Editing a minibinder against a Caulobacter henricii antitoxin-like protein

Our target was the antitoxin Xre/MbcA/ParS-like toxin-binding domain-containing protein from Caulobacter henricii, or possibly one domain of it.

Its sequence was: MRTMSRCMNADLDQAHDAELLLASGRALSGSELASTVQQIADRSGDILGSKEHAYTWLQSHLIPAFGGKTAQQIIAQGWGQAILDYLDELRYGGRG

The starting design was a 63-residue minibinder: MTTKEIIREARKIYREIRKNRKSKKAEETIAEAEAAGYSPEETDFLLQIEIVLIYYIKAKAKS

Here is the predicted structure of the unmutated complex.
């Protein structure tokens, strides 16, 4: 199935291990996915220039570490909270 | 490991990569973002997200 066409030598086995673990998440419903994608787009639009550009990133940009999956595909496996928590850390800096 | 600790560790790794630029995975991410027309600031965001996803998933899957 997977061939040597994927070159993952630099970020070592850590990225490969994370890719293998994607399926261990909880798959989102369609409405959960849409809501999470919208929240991320809303909160990353300033960084990415616009909400439209944020949606393009989420839906179309392939993330090399995850075998060419988009962020939306990763979010669909239940991992969008990682992105939301990162955005919270950027905005609030760990207020606790 | 808390979410805050996971994200702090990922950002520490990002800072080392930015200084040294020795990670081929990071170079791939940067090259693809530049080819897609992202600014340097946007590219930094994309690299950080990739690293955060890697470390978050590994940490949470072990829990």
């Amino acid at each position: 199935m997977r061939t040597m066409s994927r070159c993952m030598n630099a970020d070592l086995d850590q990225a490969h291990d994370a890719e293998l673990l994607l399926a261990s998440g909880r798959a989102l419903s369609g409405s959960e996915l849409a809501s999470t994608v919208q929240q991320i787009a809303d909160r990353s639009g300033d960084i990415l220039g616009s909400k439209e550009h944020a949606y393009t990133w989420l839906q179309s940009h392939l993330i090399p570490a995850f075998g060419g999956k988009t962020a939306q595909q990763i979010i669909a496996q239940g991992w969008g909270q990682a992105i939301l928590d990162y955005l919270d850390e950027l905005r609030y800096g760990g207020r606790g | 490991m808390t979410t805050k600790e996971i994200i702090r560790e990922a950002r520490k790794i990002y800072r080392e990569i930015r200084k040294n630029r020795k990670s081929k995975k990071a170079e791939e991410t940067i090259a693809e973002a530049e080819a897609a027309g992202y600014s340097p600031e946007e590219t930094d965001f994309l690299l950080q997200i990739e690293i955060v996803l890697i470390y978050y998933i590994k940490a949470k899957a072990k829990s």

The site on the target was largely helical. It included the aromatic residues W57, F66, W79 and Y86, aliphatic ones such as L48 and I83, and the acidic D11, D17, D85 and E89. The binder laid its third helix across this surface, with further contacts from its other helices and loops. Binding was never measured, and every structure and outcome here came from a model that predicts structures. Each mutant was made from the running best, at first the starting design, and compared with it.

1. We began with E42→K/L46→A/V52→R, all in the binder's third helix. E42 had touched the target's L48, L46 its W57 and H61, and V52 its A82 and Y86. By the model, this mutant was far less likely to bind. It could not be placed reliably on the target, so there were no new contacts to read. Shrinking one hydrophobic side chain and replacing another with a charge may have spoiled the fit, but no edit could be singled out.

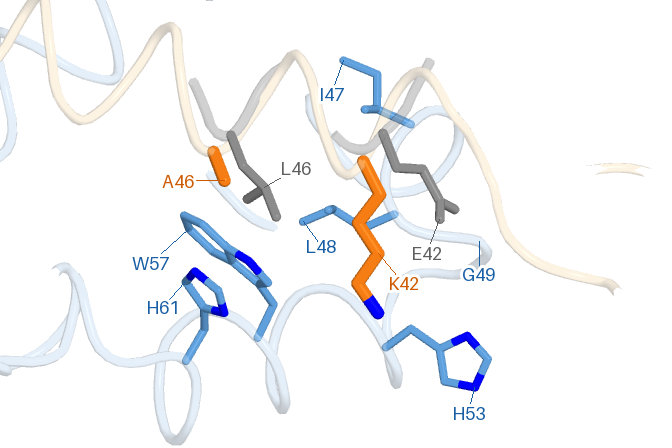
E42→K and L46→A near the target's L48, W57 and H61, with old side chains gray, new ones orange and target residues blue. In every panel, a dashed line is a polar contact in that particular model; the description keeps to bonds found in a majority of the models.

2. Next came K24→H/E42→Q/Q48→M. In the second helix, K24 had grazed the target's N9. In the third, E42 had rested on the target's L48, and Q48 had hydrogen-bonded to its Y86. The mutant was predicted to bind better and became the running best. H24 made no lasting contact, Q42 added hydrogen bonds to the target's backbone at I47 and L48, and M48 lay against its Y86. The binder's T3 also gained a hydrogen bond to the target's D85. Glutamine can donate hydrogen bonds where glutamate cannot, and methionine suits an aromatic face, so either might have helped.

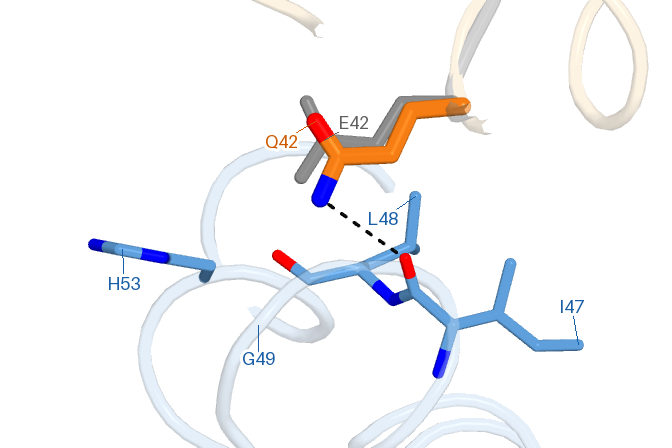
E42→Q beside the target's I47, L48, G49 and H53.

3. Y56→F removed a hydroxyl from the third helix, where the tyrosine had touched the target's W79, Q81 and A82 and hydrogen-bonded to its D85. Predicted binding was about the same, and the edit was not kept. Phenylalanine lost the hydrogen bond but retained the other neighbors, which suggested that the hydroxyl contributed little.

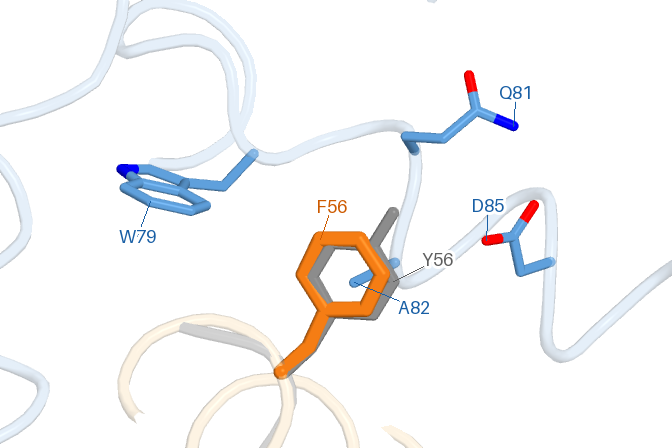
Y56→F among the target's W79, Q81, A82 and D85.

4. K58→V lay near the end of that helix. The lysine had leaned on the target's Q14, D17 and A18, forming a salt bridge with D17. This edit was computed to be favorable and was carried into the running best. Valine reached the same residues without the salt bridge, and the binder's I54 regained a contact with the target's A65. An exposed ion pair often earns little in water, so a compact, less flexible side chain may have covered this patch at lower cost.

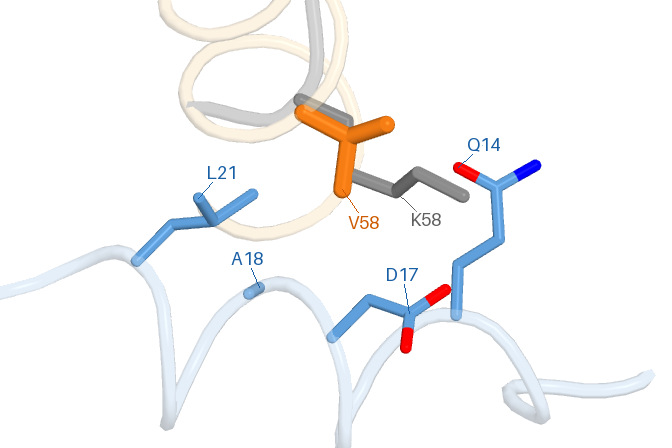
K58→V facing the target's Q14, D17, A18 and L21.

5. K25→M/V52→I/L53→M spanned the second and third helices. In the running best, K25 touched the target's L12, V52 its A82 and Y86, and L53 its F66, I74 and I83. The result was a poorer predicted binder. I52 and M53 kept their predecessors' partners, while M25 shifted to the target's A65 and the binder's I54 lost the target's L12. Reduced coverage of that leucine was one possible cause, and a subtly worse fit of the third helix another.

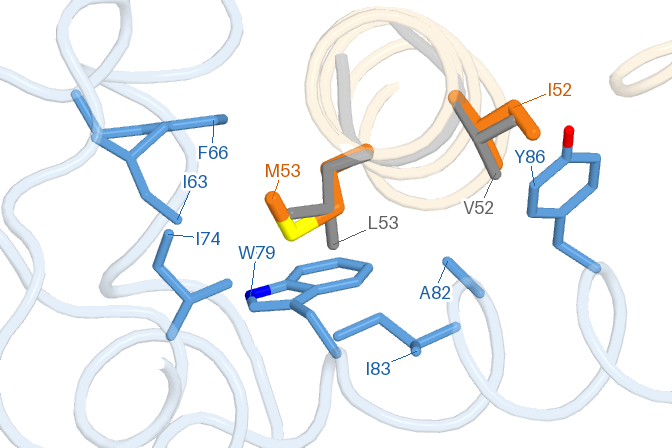
L53→M and V52→I against the target's F66, I74, A82, I83 and Y86.

6. T3→Y/L53→Y/I57→F introduced three aromatic rings. T3, in the first helix, had hydrogen-bonded to the target's D85. L53 had sat against the target's F66, I74 and I83, and I57 against its A18, L21, F66 and W79. The mutant was predicted to bind far worse, and no trustworthy arrangement of the complex emerged. Perhaps the space around the target's F66 could not take two larger side chains, though the edit at binder position 3 could also have contributed.

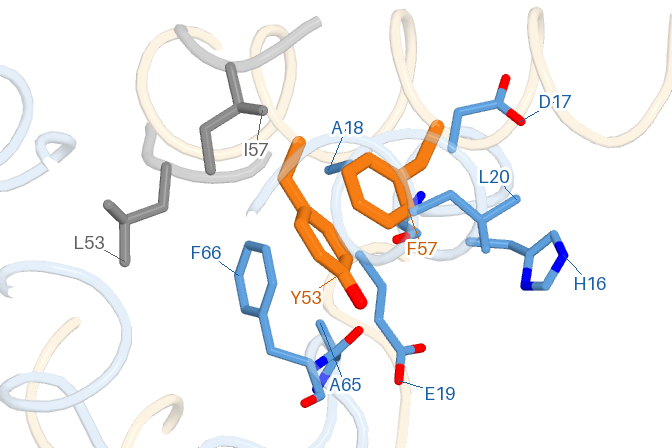
L53→Y and I57→F laid onto the earlier design's pose, near the target's A15, A18, A65 and F66.

7. K25→N shortened and neutralized the second-helix lysine that lay on the target's L12. It was computed to be unfavorable. Asparagine still touched that leucine. Farther away, the binder's L46 picked up the target's H61, and the binder's R11 lost a salt bridge to the target's E89. Lysine's length or charge may have suited this acidic stretch of the target, but the local contacts did not explain the result.

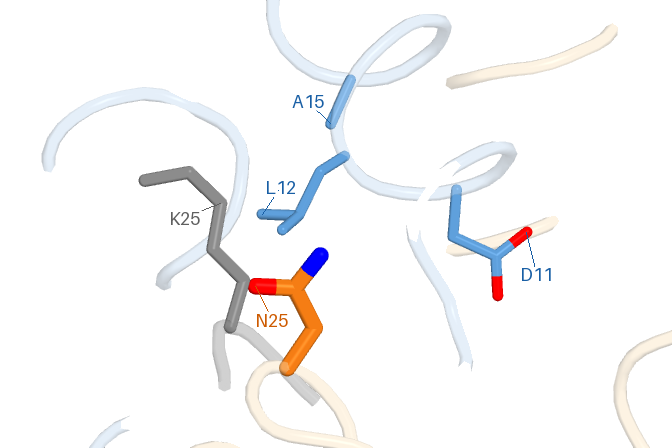
K25→N next to the target's D11, L12 and A15.

8. T29→S took a methyl group from a second-helix residue that only brushed the target's P64. The model found this mutant about as likely to bind, so the running best stood. Serine brushed the same proline, as might be expected of a position on the fringe of the interface.

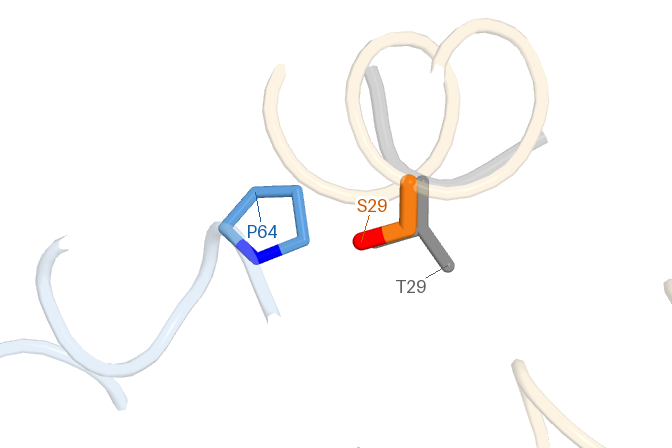
T29→S near the target's P64.

9. R11→G/E28→F/I54→M placed one edit in each helix. R11 had paired with the target's E89, E28 had touched its P64, and I54 had nestled among its L12, Q14, A15, A18, A65 and F66. Together the edits were predicted to destabilize the complex greatly. G11 lost the salt bridge, F28 stayed on the proline, and M54 no longer reached the target's L12. Glycine's tendency to loosen helices and the loss of isoleucine's branched shape were both plausible causes.

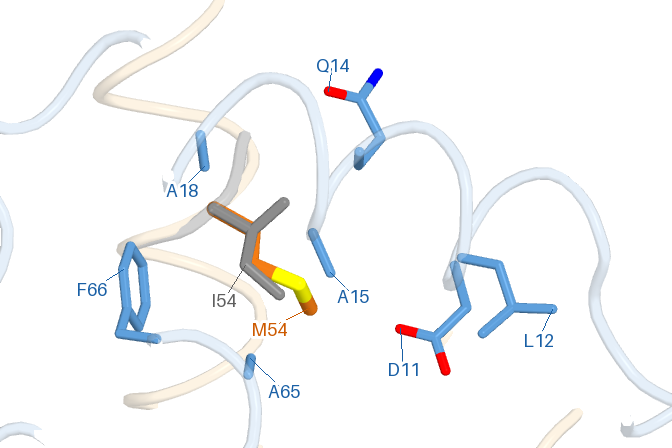
I54→M among the target's L12, Q14, A15, A18, A65 and F66.

10. T3→S changed the threonine that touched and hydrogen-bonded to the target's D85. The prediction hardly moved, and threonine stayed. Serine made the same contacts, so a small side chain with a hydroxyl appeared sufficient there.

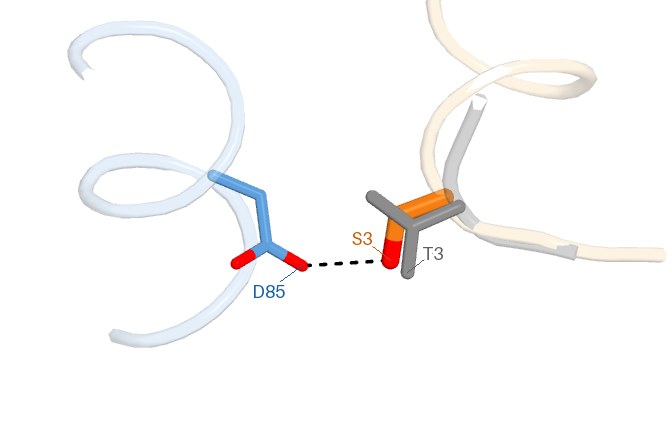
T3→S beside the target's D85.

11. Y38→S/Y55→M/Y56→L replaced three tyrosines. Y38, in the loop before the third helix, had lain on the target's L48 and H53. Y55 had skimmed the target's D11 and Q14, and Y56 had rested on its W79 and A82. This was a much poorer predicted binder. S38 and M55 held no persistent contact, and L56 kept only the target's A82. The binder's first helix also lost its hydrogen bond to the target's D85 and its salt bridge to E89. The broad rings probably covered surface that their replacements could not, though their separate shares remained unknown.

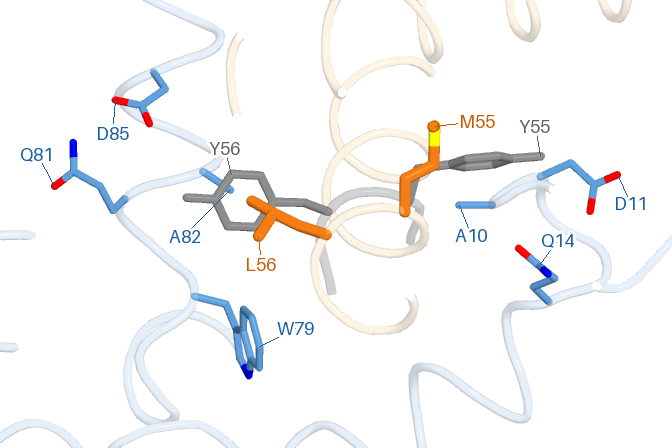
Y56→L and Y55→M with the target's D11, Q14, W79 and A82.

12. E9→K reversed a charge in the first helix, at a position with no regular partner on the target. It was computed to be roughly neutral and was not adopted. Lysine found no partner either, so the position presumably faced solvent. New contacts between other binder residues and the target's D11 brought no evident benefit.

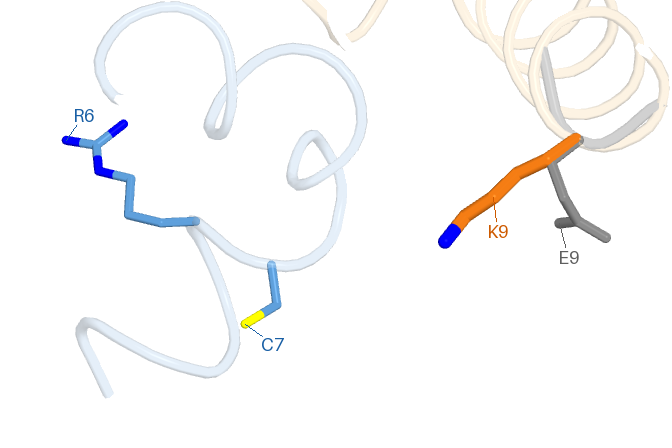
E9→K with the target's R6 and C7.

13. K12→F changed another first-helix residue that had stayed clear of the target. The mutant was predicted to bind about equally well, leaving the running best unchanged. Phenylalanine reached the target's M8, while the salt bridge between the binder's R11 and the target's E89 disappeared. The two changes may have offset each other, or neither may have mattered much.

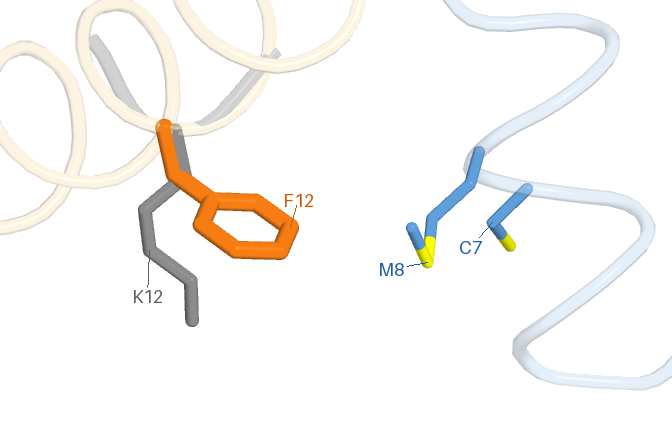
K12→F near the target's C7 and M8.

14. Then came E32→V/Q42→F/I54→E. E32, in the second helix, had grazed the target's H61 and P64. Q42 had hydrogen-bonded to the target's backbone at I47 and L48, and I54 had filled the patch around its L12, A15, A18 and F66. By the model, the mutant was less likely to bind. V32 remained marginal, F42 touched the target's L48 and W57 without the hydrogen bonds, and E54 lost the target's L12 and Q14. Placing a carboxylate among nonpolar groups probably carried a cost, as might giving up the backbone bonds.

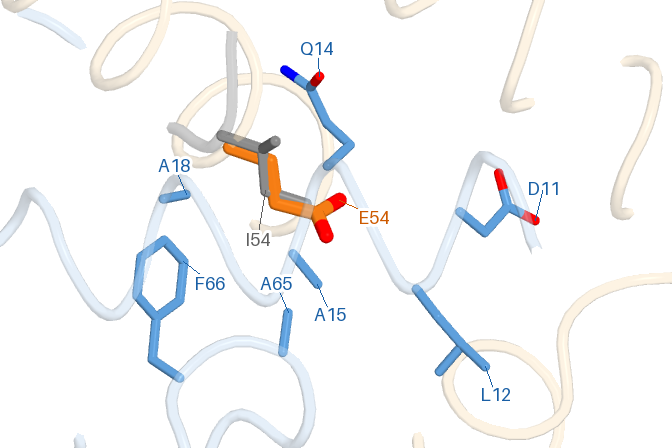
I54→E amid the target's L12, Q14, A15, A18, A65 and F66.

15. I7→M/F45→I/I54→L exchanged hydrophobic residues for other hydrophobic ones. I7, in the first helix, had touched the target's D85, Y86 and E89. F45, in the third, had spanned the target's S44, I47, L48, Y86, L87 and L90, and I54 had occupied the patch just described. The combination was computed to be strongly unfavorable. M7 kept its neighbors, but I45 reached only the target's I47 and L90, and L54 only its L12, A15 and A18. New hydrogen bonds from binder residues 23 to 25 to the target's D13 did not compensate. Size and shape seemed to matter beyond hydrophobicity alone.

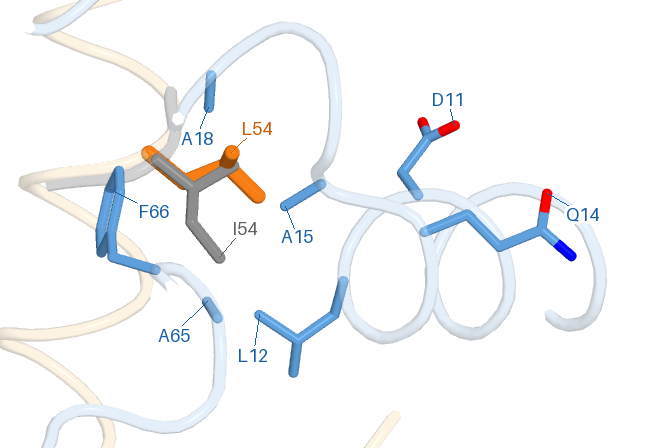
I54→L with the target's L12, Q14, A15, A18, A65 and F66.

16. E16→K/I17→D/Y38→L altered the first helix and a loop. E16 had touched the target's A10, I17 its A10 and L12, and Y38 its L48 and H53. The mutant was predicted to bind much worse. K16 and L38 had no stable partners, D17 sat near the like charge of the target's D11, and the binder's K25 and I54 both lost the target's L12. Charge repulsion and lost nonpolar contact were likely contributors, though these edits were never tested apart.

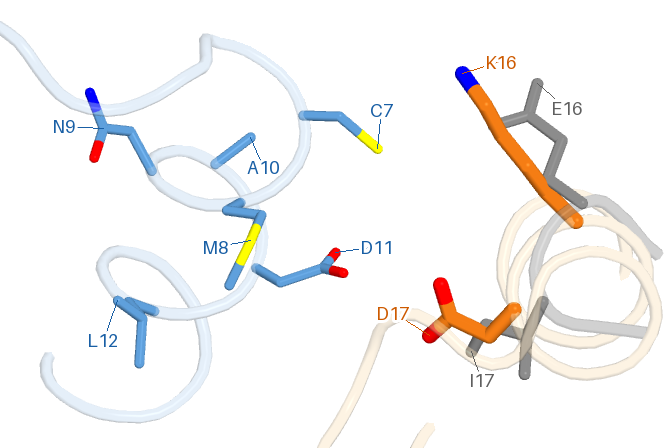
I17→D and E16→K near the target's A10, D11 and L12.

The best design overall was mutant 4, which carried K24→H/E42→Q/Q48→M/K58→V. It was a better predicted binder than the starting design, and its interface was modelled with confidence.

Its sequence was: MTTKEIIREARKIYREIRKNRKSHKAEETIAEAEAAGYSPEQTDFLLMIEIVLIYYIVAKAKS

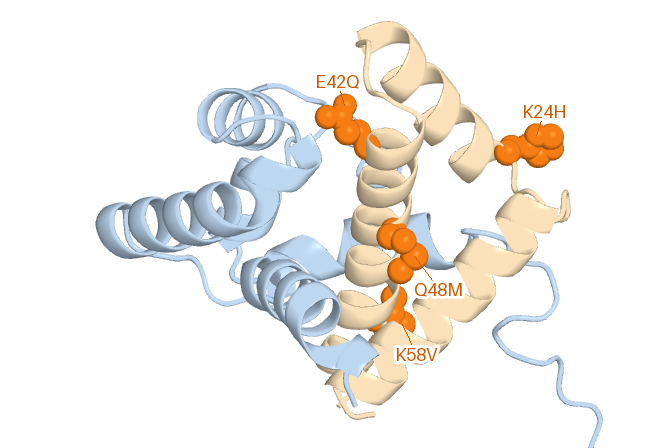
The whole final complex, with the target pale blue, the binder pale orange and the side chains that differ from the start as orange spheres.

So what did this target want from a binder? The predictions favored a closely fitted hydrophobic face on the third helix. The binder's large aromatic F45 bridged the target's L48 and Y86, while its aliphatic L53, I54 and I57 surrounded the target's F66. The binder's L46, I49 and V52 filled in between. Evidence for these positions came from contacts and combined edits, and I49 was never varied.

Around that core, the favored binder had a hydrogen-bond donor at 42 and methionine at 48, which arrived together with H24. It had a compact valine at 58, the only predicted gain traced to a single edit. It also kept lysine at 25, a nonpolar residue at 17 and aromatic rings at 38 and 56. Serine at 3 or 29, lysine at 9 and phenylalanine at 12 or 56 made little difference.

The predictions disfavored asparagine at binder position 25, along with combinations that put charges at 17, 52 or 54, enlarged 53 and 57, reshaped 54, or removed the rings at 38, 45 or 56.